Designing a minibinder against a DUF4440 protein from Rosenbergiella

The target is a DUF4440 domain-containing protein from Rosenbergiella, and the sequence used here may be a single domain of it. Its binding site spans helices, strands and loops, mixing nonpolar patches with polar and charged side chains.

Target sequence: MIDTLKQLELALQGKQRKDPQWLDAILHKDFREITRSGLIVDRTQTIVALLQQAEIPHYSSDNFILTQPTPESALLTYRTRLSDGSEVTLRSSYWLWQDNVGWQLYFHQGTAERLR

Starting binder, 94 residues: SKEEEAIKITEKIIKLIEKDPEATDPKVEKLLKKLQKIVKNYPFDPKIEKVAKEIANVVYAFLYAQDGIPAKLAKKQLKKLLKKLKKLVKEAQQ

This is the structural model for those sequences.
């Protein structure tokens, strides 16, 4: 379970994010996100923004924690950073299982990690 | 001129991203909308238009994609495009 959702998150970080057919399959019809900038971004805006991106950044991801409130829903939290260790972001993703479709991303939020 | 305005907008966006990598100041989004409006409505030289559109696309991806362009990468791309824009605008003015 966690490995499946982890791989989907890693695919979203990589070259798969440039495939509009895959994005259409993996993003829930009501998907939205809240960005690090404090903006609410809908499904269409997210797809356009990902497709317009010229260079795909190289992230490392760690601290994956999965919680399933129901068998058909999963909250995945984790941390990303750029390869040089900068731009550390704490992330939350809410996944829904859809019969005959599989897991779809319903909600995503990134928050800049606060230095303590 | 509209060419000079596009340059100024890009410079302001770069400075705002440098100061605030999360772009929490709504000014970045406002500047993007202004640039998009100029690019849509003003008949730039085709080479200048292409670069101005690329600048707008980088800022759009920076603002609206969570796993999209990090501030550091967006800034690098914008600085490269700004240099190209300034060169093309200077050449067009002779």
């Amino acid at each position: 379970m966690i490995d499946t959702l982890k791989q989907l998150e890693l695919a979203l970080q990589g070259k798969q994010r440039k495939d509009p057919q895959w994005l259409d399959a993996i993003l829930h019809k009501d998907f939205r996100e809240i960005t690090r900038s404090g903006l609410i971004v809908d499904r269409t805006q997210t797809i356009v923004a990902l497709l317009q991106q010229a260079e795909i950044p190289h992230y490392s991801s760690d601290n994956f924690i999965l919680t399933q409130p129901t068998p058909e829903s999963a909250l995945l939290t984790y941390r990303t950073r750029l390869s040089d260790g900068s731009e550390v972001t704490l992330r939350s993703s809410y996944w829904l299982w859809q019969d005959n479709v599989g897991w779809q991303l319903y909600f995503h939020q990134g928050t800049a990690e606060r230095l303590r | 001129s509209k060419e000079e305005e596009a340059i100024k907008i890009t410079e302001k966006i770069i400075k705002l991203i440098e100061k605030d990598p999360e772009a929490t100041d709504p000014k970045v989004e406002k500047l993007l909308k202004k640039l998009q409006k100029i690019v849509k409505n003003y008949p730039f030289d085709p080479k200048i238009e292409k670069v101005a559109k690329e600048i707008a696309n980088v800022v759009y991806a920076f603002l609206y994609a969570q796993d999209g362009i990090p501030a550091k990468l967006a800034k690098k791309q914008l600085k490269k495009l700004l240099k190209k824009l300034k060169k093309l605008v200077k050449e067009a003015q002779q």

The binder's third helix lies against target Leu39, Val41 and the stretch from Val48 to Gln53. The following loop, binder residues 65 to 70, reaches target Glu33, Tyr59, Arg91 and His108, and the fourth helix begins beside target Pro57 and Glu87. All structures and effects on binding described here are computed, and none has been tested by experiment. Each variant makes one replacement in the current lead, the best design so far, which at first is the starting binder.

1. What Asn57Asp does to predicted binding is leave it about as it is. Asparagine, in the binder's third helix, rests against target Gln52, and the similarly shaped aspartate does too. The added charge seems to be tolerated, as does the loss of a contact between binder Glu29 and target Leu39. The starting binder remains the current lead.

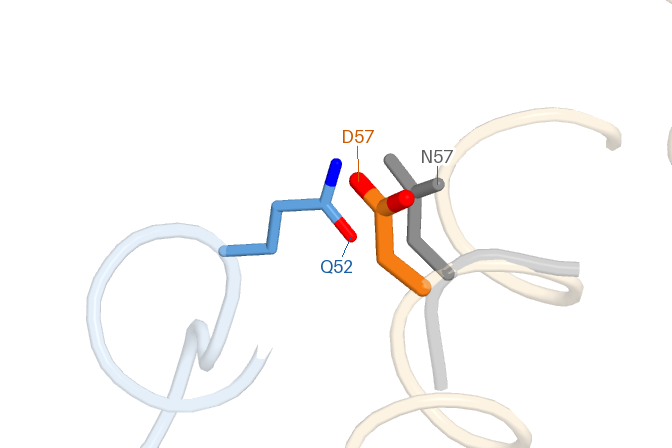
Asn57Asp beside target Gln52, with the old side chain in gray, the new one in orange and the target in blue. Only one of the repeated predictions is pictured each time, with dashes for its possible hydrogen bonds; a bond that most other predictions lack is treated as absent in the text.

2. Note that Leu73Lys is expected to weaken the complex. Leucine, in the fourth helix, lies against target Glu55 and Pro57. Lysine might seem a natural partner for the glutamate, but the model cannot place it reliably. A nonpolar side chain may suit the proline ring better, though the uncertain structure makes this tentative. Leu73 stays.

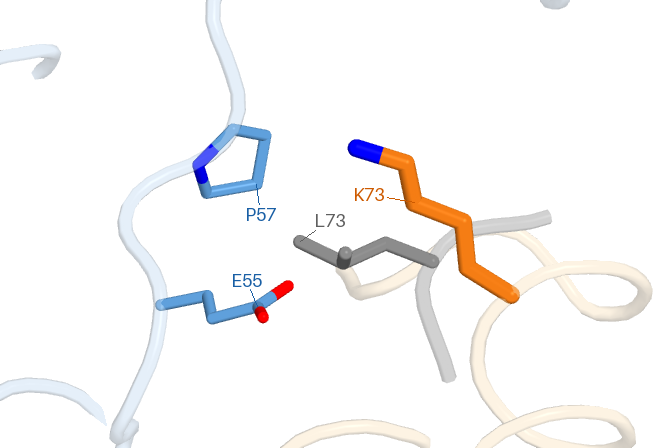
Leu73Lys with target Glu55 and Pro57.

3. The likely effect of Ile69Val is that modeled binding gets neither stronger nor weaker. Both branched side chains meet target Gln53 from the binder's loop, so isoleucine's extra carbon appears dispensable here. Nearby, binder Asp67 trades its salt bridge with target Arg91 for a backbone hydrogen bond, and binder Pro70 loses contact with target Glu87. The replacement is not kept.

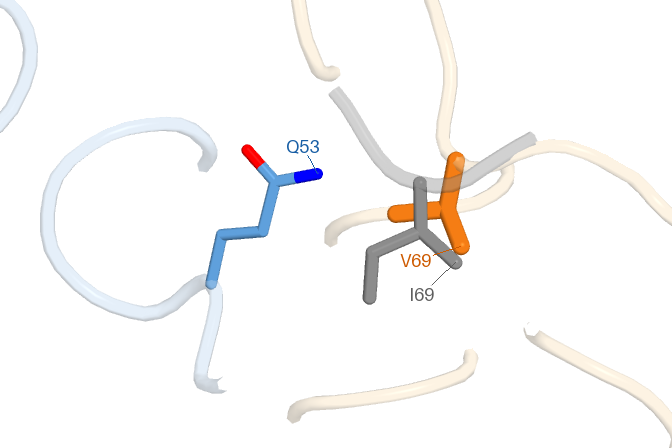
Ile69Val with target Gln53.

4. Ile69Glu leaves predicted binding roughly unchanged. Glutamate only grazes target Gln53, where isoleucine sits against it. In this version of the loop, a looser contact and an extra negative charge seem to cost little. The current lead keeps Ile69.

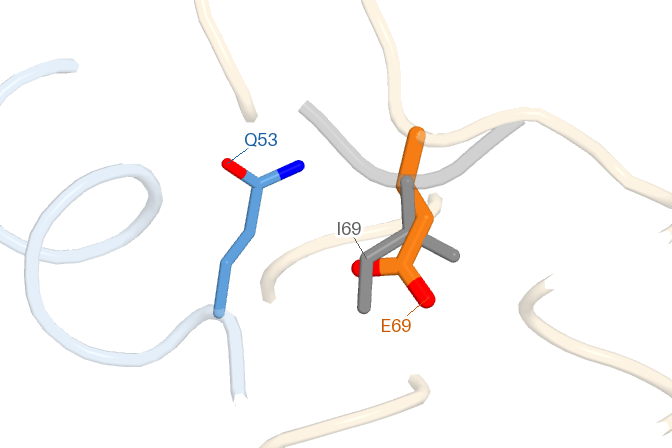
Ile69Glu with target Gln53.

5. Gln66Glu is expected to strengthen the complex greatly. In the binder's loop, glutamine contacts target Glu33 and His108, with a hydrogen bond to His108 and a backbone hydrogen bond to Arg91. Glutamate settles against target Thr35, Arg36, His108 and Gly110. It forms a salt bridge with Arg36, a hydrogen bond to that residue's backbone, and a backbone hydrogen bond to Glu33. The gain plausibly arises because a carboxylate can both pair with arginine's charge and accept a bond from the main chain. Elsewhere, binder Ala23 and Asn57 gain hydrogen bonds to target Ser37 and Gln52, respectively. This variant becomes the current lead.

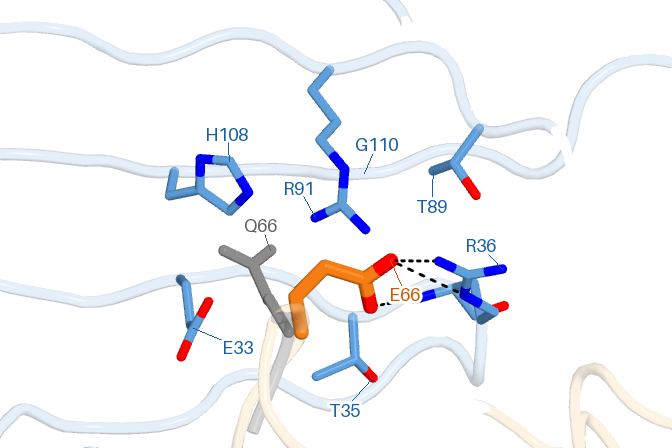
Gln66Glu among target Glu33, Thr35, Arg36, Arg91, His108 and Gly110.

6. The likely effect of Ile69Glu, now alongside Glu66, is that modeled binding gets much weaker. Isoleucine still meets target Gln53, whereas glutamate has no dependable placement. The same replacement is harmless in the starting binder, so its cost depends on position 66. Perhaps another acid beside binder Glu66 and Asp67 crowds too much negative charge into the loop. Ile69 is retained.

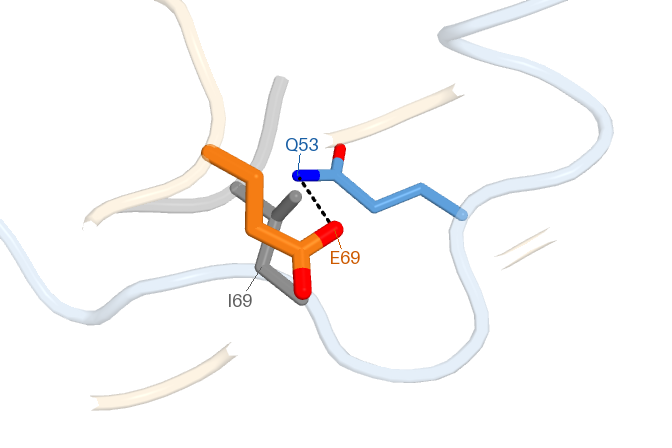
Ile69Glu in the binder carrying Glu66, with target Gln53.

7. What Tyr64Phe does to predicted binding is weaken it. Either ring, projecting from the third helix, lies against target Leu39, Val41 and Gln45, so the local contacts do not explain why the hydroxyl matters. The visible losses are farther off: binder Glu22 and Ala23 give up backbone hydrogen bonds to target Ser37, and Glu22 leaves target Ala112. Tyr64 stays.

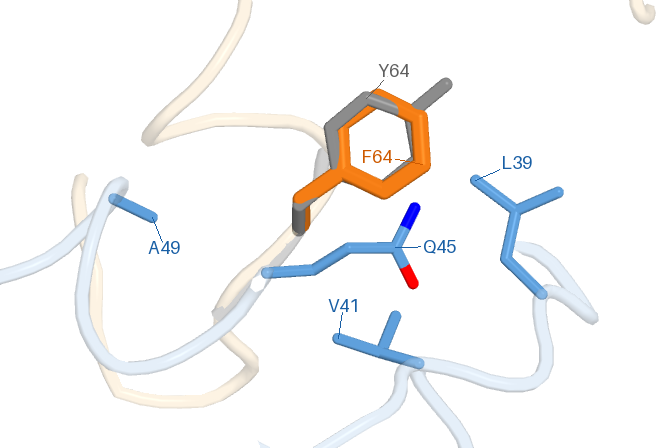
Tyr64Phe with target Leu39, Val41, Gln45 and Ala49.

8. Note that Val58Phe is expected to weaken the complex severely. Valine, in the third helix, only brushes target Gln53, and phenylalanine makes no consistent contact with the target. The large ring may instead disturb the binder's own packing. In keeping with a wider shift, binder Glu22 and Ala23 lose their bonds to target Ser37, although Glu22 gains a salt bridge with target Arg36. The replacement is dropped.

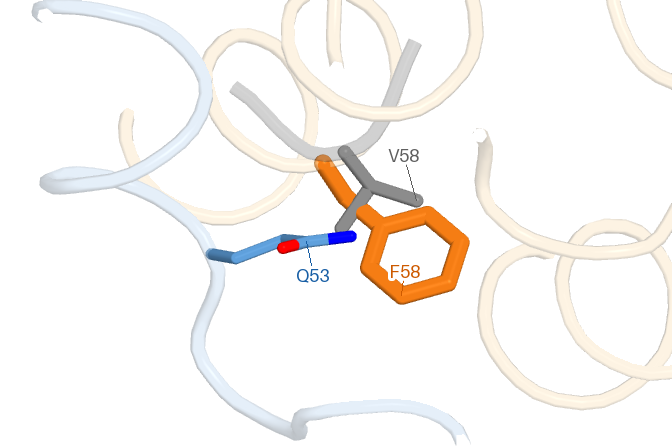
Val58Phe with target Gln53.

9. The likely effect of Asn57Tyr is that computed binding gets weaker. In the current lead, this third-helix asparagine both touches target Gln52 and hydrogen-bonds to it, while tyrosine keeps only the contact. The backbone bonds to target Ser37 also go, as does the contact of binder Lys72 with target Leu82. Given the earlier tolerance of aspartate, a compact polar side chain seems to fit best. Asn57 remains.

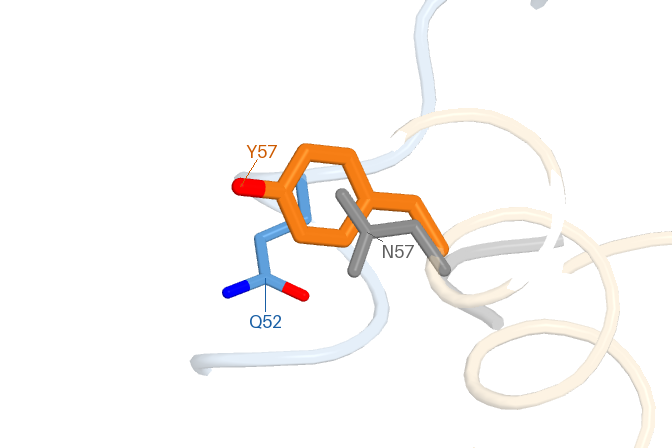
Asn57Tyr with target Gln52.

10. What Ala23Gly does to predicted binding is strengthen it. Alanine, in the loop before the binder's second helix, makes a backbone hydrogen bond to target Ser37. Glycine hardly reaches that serine, but neighboring binder Thr24 now rests against it. Glycine allows backbone angles that other residues disfavor, which may let the loop settle more comfortably despite the lost bond. This variant, carrying Glu66 and Gly23, becomes the current lead.

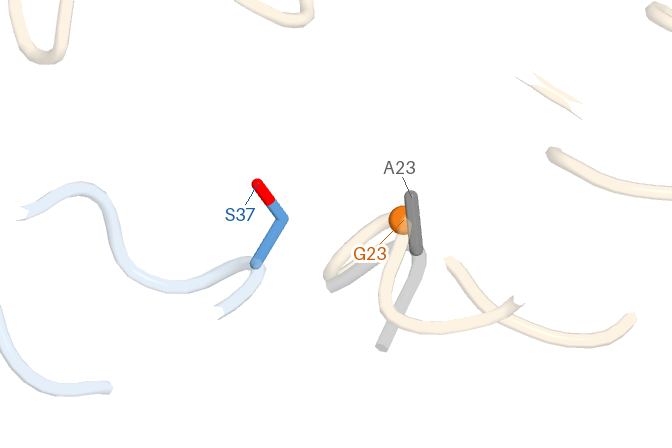
Ala23Gly with target Ser37.

11. Leu63Val is expected to weaken the complex greatly. Leucine reaches from the third helix to target Leu39, while the shorter valine just skims target Thr35 and Leu39. Binder Ala65 and Ile69 also lose their respective contacts with target Leu50 and Gln53, though binder Glu66 gains a salt bridge with target Arg91. Valine branches close to the backbone and suits helices less well, so it may shift the adjoining loop. Leu63 is kept.

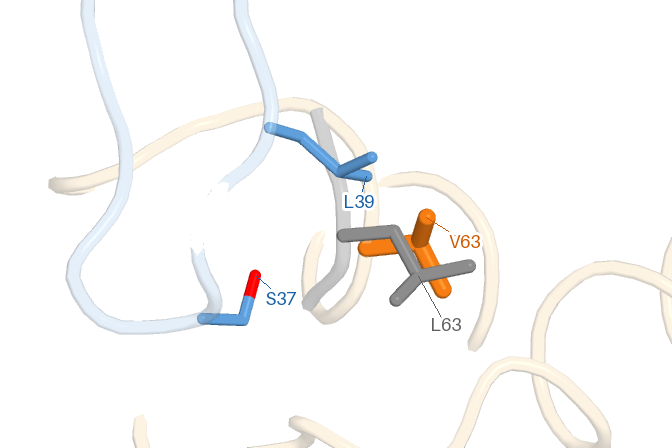
Leu63Val with target Ser37 and Leu39.

12. The likely effect of Leu73Trp is that modeled binding gets much weaker. This fourth-helix leucine rests on target Pro57, and tryptophan spreads across Glu55, Ile56 and Pro57. Meanwhile, binder Ala61, Tyr64 and Ala65 lose contact with target Ala49, Gln45 and Leu50, respectively. The bulky ring may win local contact by unseating the third helix. With the lysine result, this suggests a preference for a medium-sized nonpolar residue, and Leu73 stays.

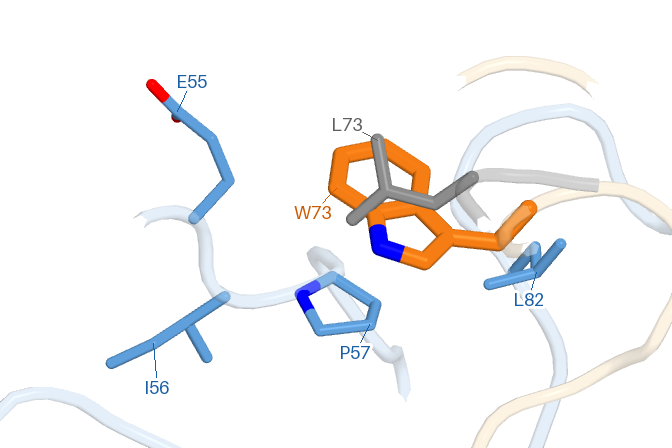
Leu73Trp with target Glu55, Ile56, Pro57 and Leu82.

13. What Ala65Gly does to predicted binding is weaken it sharply. Alanine, just past the third helix, sits against target Leu50. Glycine loses that contact and only brushes target Glu33 and Ala49, while binder Gln77 parts from target Glu55. Removing the methyl group probably leaves a nonpolar gap and may loosen the loop that presents Glu66. The current lead keeps Ala65.

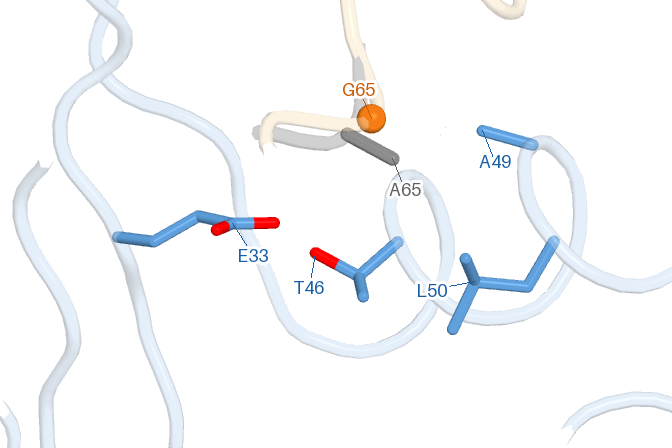
Ala65Gly with target Glu33, Thr46, Ala49 and Leu50.

14. Note that Glu29Asp is expected to strengthen the complex. Glutamate, in the second helix, has only a glancing contact with target Leu39, and the shorter aspartate has no lasting contact at all. Binder Leu63 exchanges its contact with target Leu39 for a backbone hydrogen bond to target Thr35, and binder Lys72 gains a hydrogen bond to target Ser86. The benefit therefore seems indirect, perhaps a small change in how the binder sits. Asp29 joins Gly23 and Glu66 in the current lead.

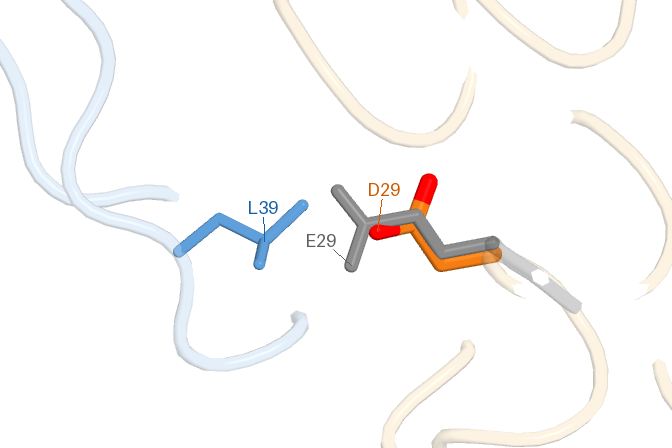
Glu29Asp with target Leu39.

15. The likely effect of Leu63Phe is that computed binding gets much weaker. Phenylalanine restores this third-helix position's contact with target Leu39 but gives up the backbone bond to target Thr35. Binder Tyr64 also loses target Val41, and binder Glu22 loses both target Ala112 and a salt bridge with target Arg114. Since smaller valine and larger phenylalanine both fare badly, leucine's shape probably matters more than touching Leu39. The replacement is dropped.

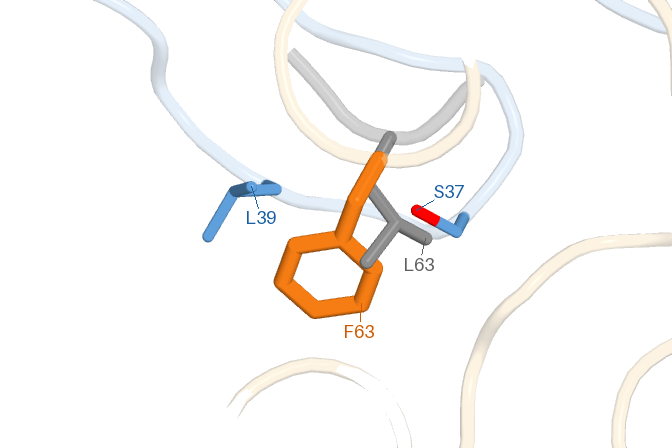
Leu63Phe with target Ser37 and Leu39.

16. Ile69Glu, made with Gly23, Asp29 and Glu66 in place, greatly weakens predicted binding. The loop isoleucine's contact with target Gln53 disappears, and glutamate finds no stable partner. Binder Asp67 gains a salt bridge with target Arg17, but binder Glu22 no longer rests against target Arg36 and Ala112, nor binder Tyr60 against target Gln45. Again, a loop containing Glu66 appears unable to accommodate another acid here. Ile69 stays.

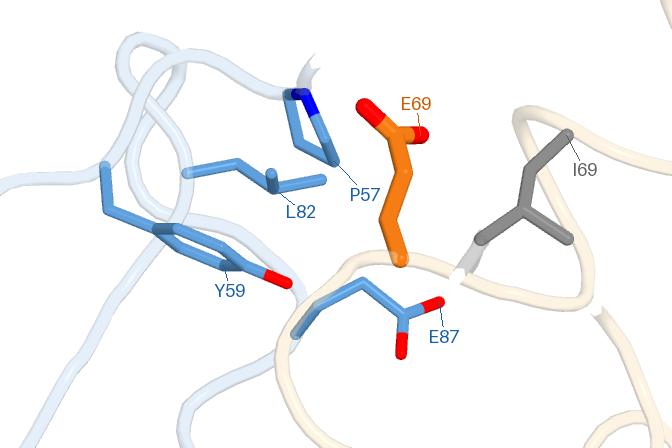
Ile69Glu, with the old binder laid onto the new pose, near target Pro57, Tyr59, Leu82 and Glu87.

17. Pro70Leu is expected to weaken the complex severely. Proline, just before the fourth helix, nestles among target Pro57, Tyr59 and Leu82. Leucine cannot be placed with confidence, so its contacts are unknown. Both residues are nonpolar, which suggests that proline's compact ring and constrained backbone are what count. Pro70 is retained.

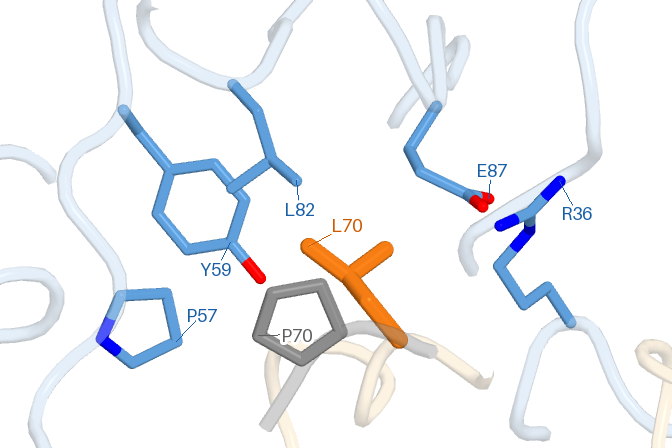
Pro70Leu with target Arg36, Pro57, Tyr59, Leu82 and Glu87.

The best design overall is variant 14, which combines Ala23Gly, Glu29Asp and Gln66Glu. It is predicted to bind far better than the starting binder, and its interface is modeled with confidence.

Final sequence: SKEEEAIKITEKIIKLIEKDPEGTDPKVDKLLKKLQKIVKNYPFDPKIEKVAKEIANVVYAFLYAEDGIPAKLAKKQLKKLLKKLKKLVKEAQQ

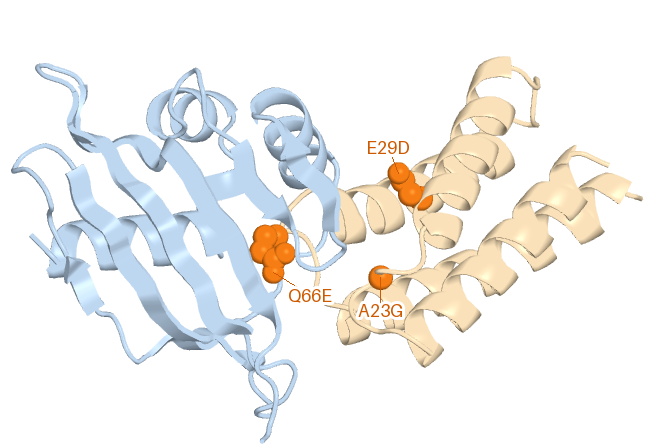
The final complex, with the target in pale blue, the binder in pale orange and the side chains that differ from the start as orange spheres.

The predictions favor a binder anchored by its loop at positions 65 to 70. Glutamate at 66, paired with target Arg36, gives the largest gain. Around it, they favor alanine at 65 against target Leu50, a branched nonpolar residue at 69 against target Gln53, and proline at 70 among target Pro57, Tyr59 and Leu82.

In the flanking helices, they favor a compact polar residue at binder position 57, valine at 58, leucine at 63 and 73, and tyrosine at 64 over target Leu39, Val41 and Gln45. At the margins, glycine at binder position 23 and aspartate at 29 help, apparently by letting other residues settle against the target.

The predictions argue against adding aromatic bulk at binder positions 57, 58, 63 or 73, trimming the side chains at 63, 64 or 65, and placing leucine at 70 or lysine at 73. They also disfavor glutamate at 69 once Glu66 is present, so a replacement tolerated in one design needs checking again when its neighbors change.